The target is an XRE family transcriptional regulator from Actinomycetota.

Target sequence: MRVASPRTRRDLATLGAHLAAARKIQDLTQQELAERAGITRGTLVRLEAGEGGPRLEALLAVARVLGFSGALVDAADPLRTEFGRLHAGRADRKRVR

Starting minibinder: MSHHKTIKEKFNEIFAAGFPKAFSARLNEFLSGSSSDDEDESIDDIFLRAIIAGLDRAIRELS

Folding the sequences together gives this model.
């Protein structure tokens, strides 16, 4: 377990502020976004404040309502597939020239 | 006339257009060992920063 760096904490605050901006651009109140995401308004308030408490589930639920969760899931897929296959494939690597 | 993109759809398009490529590029640099300037950067940090960059771009373009 790594200790969270000051940069990571600042990045979380920046993420929270960007989520709040994205919500406002889409004309959603905190109550409306939280309701659609299936989280409490308090959880959303903490997420937008970057307090580092909300779980990944809450972030993904908010991303779904705001419309960008597909890109996140797709990106994670290439990371897992490419990274995981490279590690596993070192033993299964084809000797093709 | 009725074919009008919502703000949510525009946001999704901007984010989806840039985020996967930016994330992949940062990941490839990390895996290739070009991360000597990133003393404690992890794959989680790369993912987080790519999300932040993608949101920033979409917010700027739609603001």

Every structure and outcome here comes from a model's prediction, not from an experiment.

## Candidate 1: Leu48→Gln

Leu48, on the binder's second helix, rests against target Asp11 and Leu15. The predicted binding call for Leu48→Gln is a large loss. The model finds no reliable placement for the binder, probably because a polar amide is a poor partner for target Leu15. The starting design remains the parent, the best design so far.

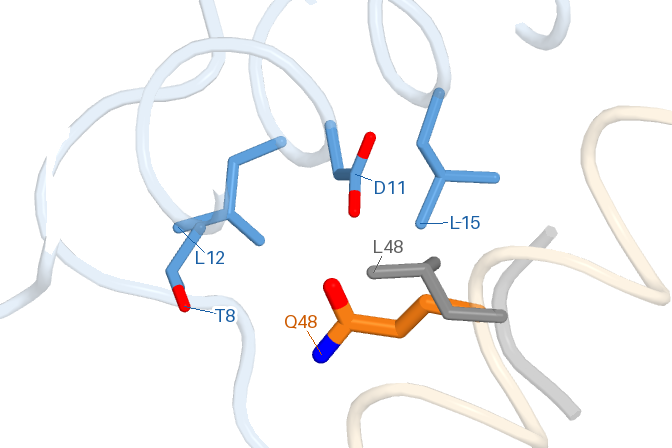
Leu48→Gln, with the old side chain in gray, the new one in orange and target Thr8, Asp11, Leu12 and Leu15 in blue. In every panel, a dashed line is a polar contact in that particular model; the description keeps to bonds found in a majority of the models.

## Candidate 2: Asp45→Thr

Asp45, on the same helix, hydrogen-bonds to target Thr8. In the model, Asp45→Thr seems favorable to binding. Threonine only grazes Thr8, so the contacts don't explain the gain, though shedding a charge near the interface may help. This becomes the parent.

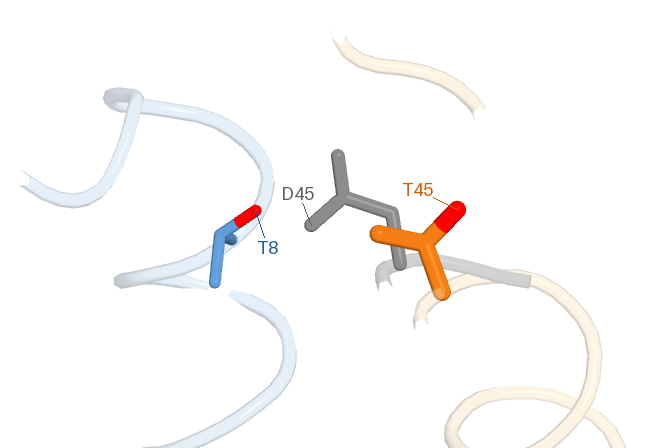
Asp45→Thr beside target Thr8.

## Candidate 3: Leu55→Met

Leu55, further along the second helix, sits against target His18, Leu19 and Phe68. The Leu55→Met mutant is expected to bind less avidly than the parent. Methionine keeps the same neighbors, which suggests that branched, less flexible leucine fits the space better. Leu55 stays.

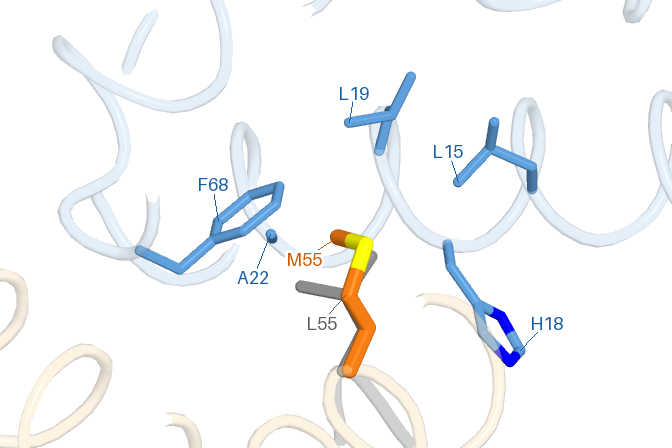
Leu55→Met among target Leu15, His18, Leu19, Ala22 and Phe68.

## Candidate 4: Phe15→Ala and Thr45→Leu

Phe15, on the binder's first helix, contacts target Phe68, Ala71 and Leu72, while binder Thr45 brushes target Thr8. Computed for this pair: much weaker binding. No dependable pose emerges. Losing the ring from a hydrophobic patch is a plausible cause, but neither edit is tested alone. Both are dropped.

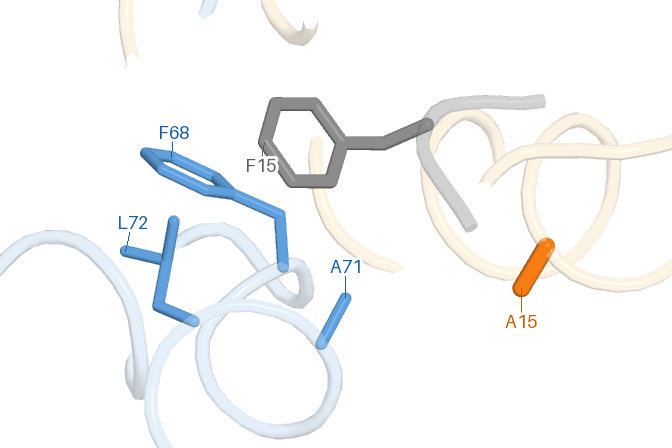
Phe15→Ala overlaid on the parent's pose, with target Phe68, Ala71 and Leu72.

## Candidate 5: Phe19→Trp

Phe19, on the first helix, covers target Ala71, Leu72 and Ala75. The binder carrying Phe19→Trp is predicted to underperform the parent badly. Its placement becomes uncertain, perhaps because the larger ring cannot fit a surface that phenylalanine matches closely. Phe19 stays.

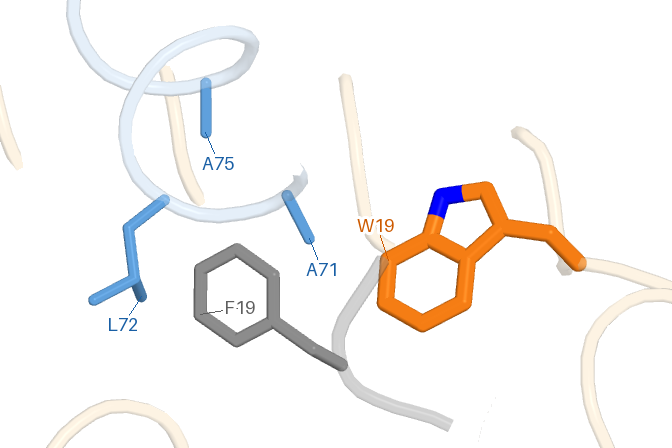
Phe19→Trp overlaid on the parent's pose, with target Ala71, Leu72 and Ala75.

## Candidate 6: Leu48→His

In the current parent, Leu48 touches target Asp11, Leu12 and Leu15. The modelled call for Leu48→His is a large loss of binding. Histidine only skims target Leu12, Leu15 and Pro54, and a new hydrogen bond from binder Asp40 to target Ser5 does not compensate. As with glutamine, a polar group seems unable to replace leucine's packing, so Leu48 stays.

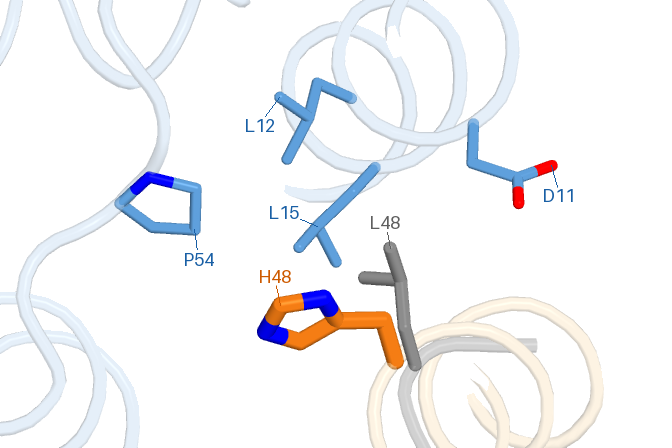
Leu48→His with target Asp11, Leu12, Leu15 and Pro54.

## Candidate 7: Asp38→Thr

Asp38, in the binder's loop, forms a salt bridge with target Arg7. Placed in the parent, Asp38→Thr seems inconsequential for predicted binding. Threonine makes no lasting target contact, so the bridge is probably worth little, as is common in flexible loops. The edit is not kept.

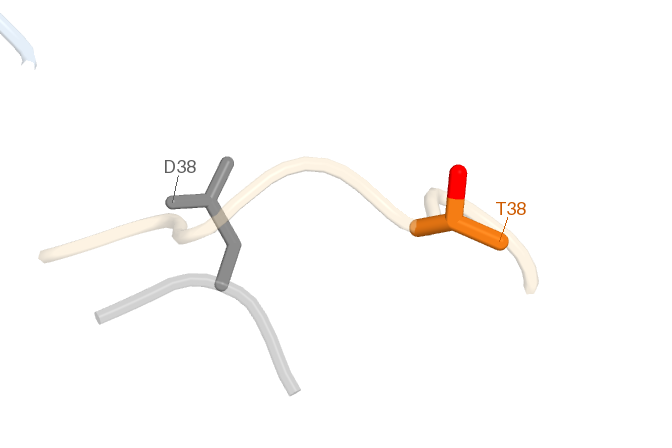
Asp38→Thr, with the parent overlaid on the new pose and no target residue near enough to draw.

## Candidate 8: Phe11→Asn

Phe11, on the first helix, lies against target Ala22 and Phe68. The Phe11→Asn mutant is expected to bind far less avidly than the parent. The model cannot settle on a complex, likely because a small amide cannot cover these nonpolar side chains as a ring does. Phe11 stays.

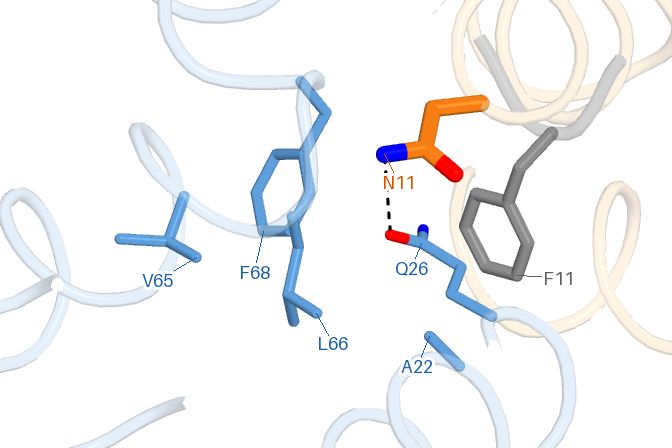
Phe11→Asn with target Ala22, Gln26, Val65, Leu66 and Phe68.

## Candidate 9: Phe15→Tyr

This edit adds a hydroxyl to the binder ring that meets target Phe68, Ala71 and Leu72. Computed for Phe15→Tyr: much weaker binding. There is no trustworthy pose to inspect, but the hydroxyl may be crowded or buried without a partner. Position 15 is evidently sensitive by itself, and it keeps phenylalanine.

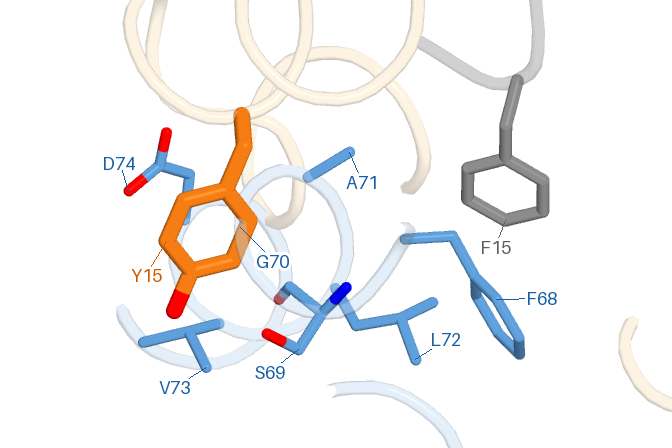
Phe15→Tyr overlaid on the parent's pose, with target residues Phe68 through Asp74.

## Candidate 10: Phe19→Gln

Here an amide replaces the binder ring over target Ala71, Leu72 and Ala75. With Phe19→Gln, the binder falls far short of the parent in predicted binding. It has no convincing pose. Together with tryptophan, this suggests the site needs both nonpolar character and a particular size. The parent is unchanged.

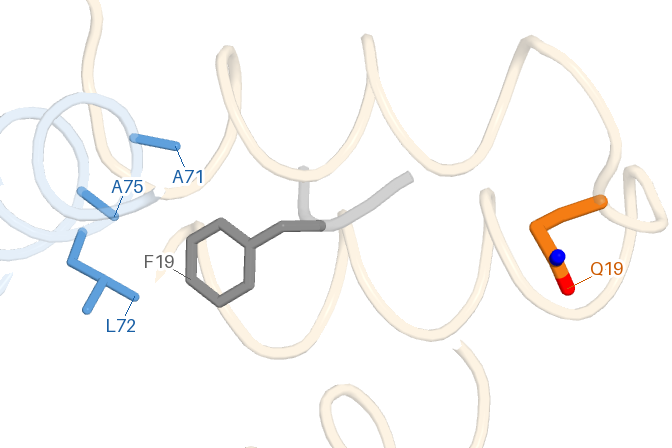
Phe19→Gln overlaid on the parent's pose, with target Ala71, Leu72 and Ala75.

## Candidate 11: Asn12→Gly

Asn12, on the first helix, leans on target Gly67. The predicted binding call for Asn12→Gly is a gain. Glycine makes only glancing contact with target Gly67 and Phe68. It usually costs helix stability, but removing the side chain may let the surfaces settle together, although the contacts don't establish that. This becomes the parent, with Thr45 retained.

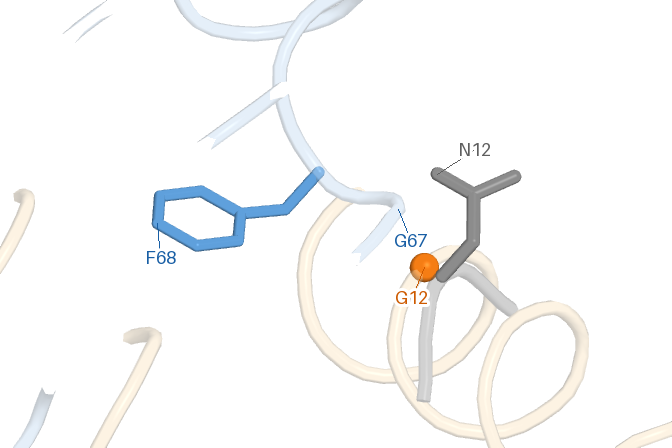
Asn12→Gly beside target Gly67 and Phe68.

## Candidate 12: Lys8→Arg

Lys8, a turn earlier on the binder, also touches target Gly67. It seems that Lys8→Arg makes no real difference to computed binding. Arginine keeps that contact and hydrogen-bonds to the backbone of target Arg64 and Val65, while binder Asp38 loses touch with target Arg7. The new bonds may merely replace bonds to water. Lys8 stays.

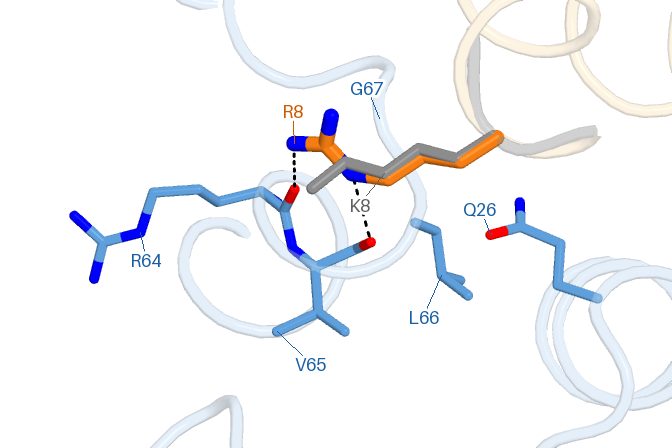
Lys8→Arg with target Gln26, Arg64, Val65, Leu66 and Gly67.

## Candidate 13: Ile7→Lys

Ile7, early in the first helix, rests on target Ile25 and Gln26. The Ile7→Lys mutant is expected to bind about as the parent does. Lysine preserves both contacts, adding a hydrogen bond to the Ile25 backbone and a salt bridge with target Asp27. Its hydrocarbon stem probably stands in for isoleucine while the charged tip adds little. Ile7 stays.

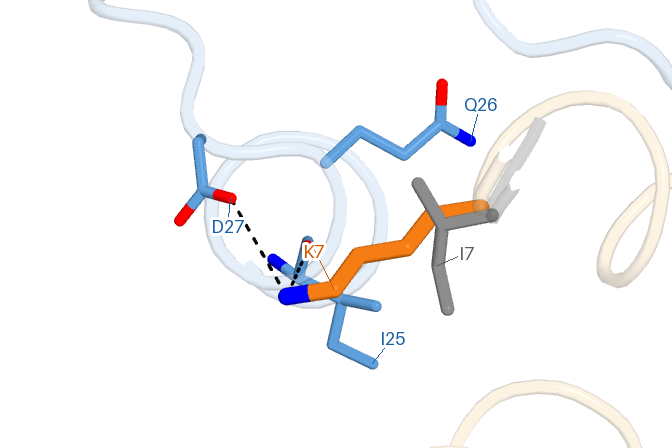
Ile7→Lys with target Ile25, Gln26 and Asp27.

## Candidate 14: Ile7→Lys and Ala25→Glu

Binder Ile7 meets target Ile25 and Gln26, whereas binder Ala25, later in the first helix, has no consistent target contact. Computed for the pair: essentially unaltered binding. Lys7 keeps isoleucine's neighbors without the polar bonds, hinting that those are marginal. Glu25 stays off the target, and binder Asp38 loses contact with target Arg7. Neither edit is kept.

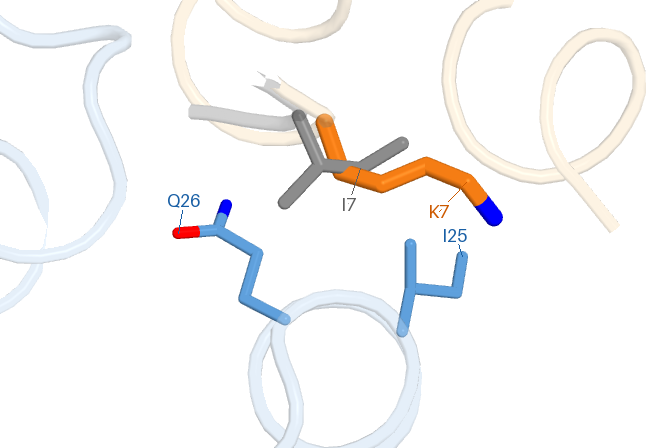
Ile7→Lys with target Ile25 and Gln26.

## Candidate 15: Ile7→Lys and Lys8→Arg

In the parent, Ile7 touches target Ile25 and Gln26, and Lys8 touches target Gly67. The binder carrying both edits roughly matches the parent in predicted binding. The polar bonds seen with each single edit return, while binder Asp38 again parts from target Arg7. Extra polar bonding here appears to buy little, and the parent stands.

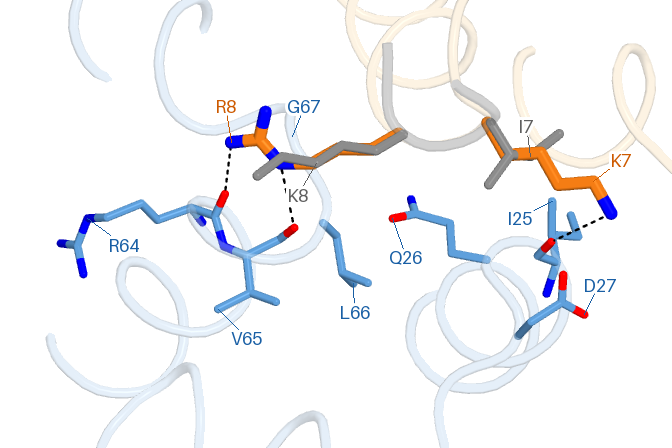
Ile7→Lys and Lys8→Arg with target Ile25 through Asp27 and Arg64 through Gly67.

## Candidate 16: Glu39→Pro and Ile51→Met

Glu39, in the binder's loop, has no persistent target contact, and Ile51, on its second helix, touches target Leu72. The predicted binding call for the pair is a gain. Met51 reaches target Leu15, Leu59 and Phe68 as well as Leu72, while Pro39 stays off the target. Binder Asp56 gains contact with target His18, and binder Leu55 loses target Leu19. Methionine plausibly fills hydrophobic space that isoleucine cannot reach, and proline may stiffen the loop, but their contributions cannot be separated. Both are kept.

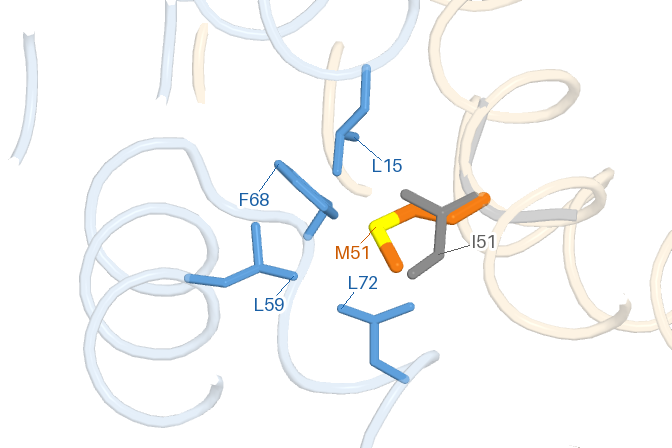
Ile51→Met among target Leu15, Leu59, Phe68 and Leu72.

## What the target wants

Candidate 16 is the best design overall, carrying Asn12→Gly, Glu39→Pro, Asp45→Thr and Ile51→Met. It is predicted to bind far better than the starting design, with a confidently modelled interface.

Final sequence: MSHHKTIKEKFGEIFAAGFPKAFSARLNEFLSGSSSDDPDESIDTIFLRAMIAGLDRAIRELS

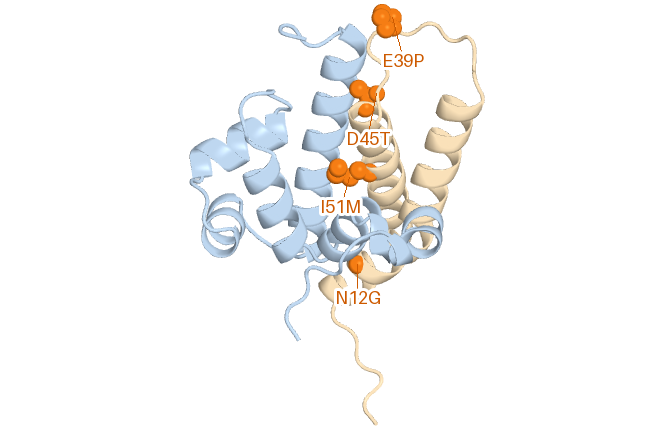
The final complex, with the target pale blue, the binder pale orange and the side chains changed from the start as orange spheres.

The predictions favor a closely fitted hydrophobic face spanning both binder helices. On the first, that means phenylalanine at 11, 15 and 19, covering target Ala22, Phe68, Ala71, Leu72 and Ala75. On the second, it means Leu48 against target Leu12 and Leu15, and Leu55 against target His18 and Phe68. Long, flexible Met51 sits between these leucines, though it is tested only alongside Pro39.

The model also prefers glycine to asparagine at binder position 12, and threonine to aspartate at 45. Positions 7, 8 and 38 tolerate the edits tried, with little predicted effect from gaining or losing polar bonds.

What the predictions disfavor is disturbing the hydrophobic face: polar side chains at binder positions 11, 19 or 48, a hydroxyl at 15, a larger ring at 19 and, less severely, methionine at 55.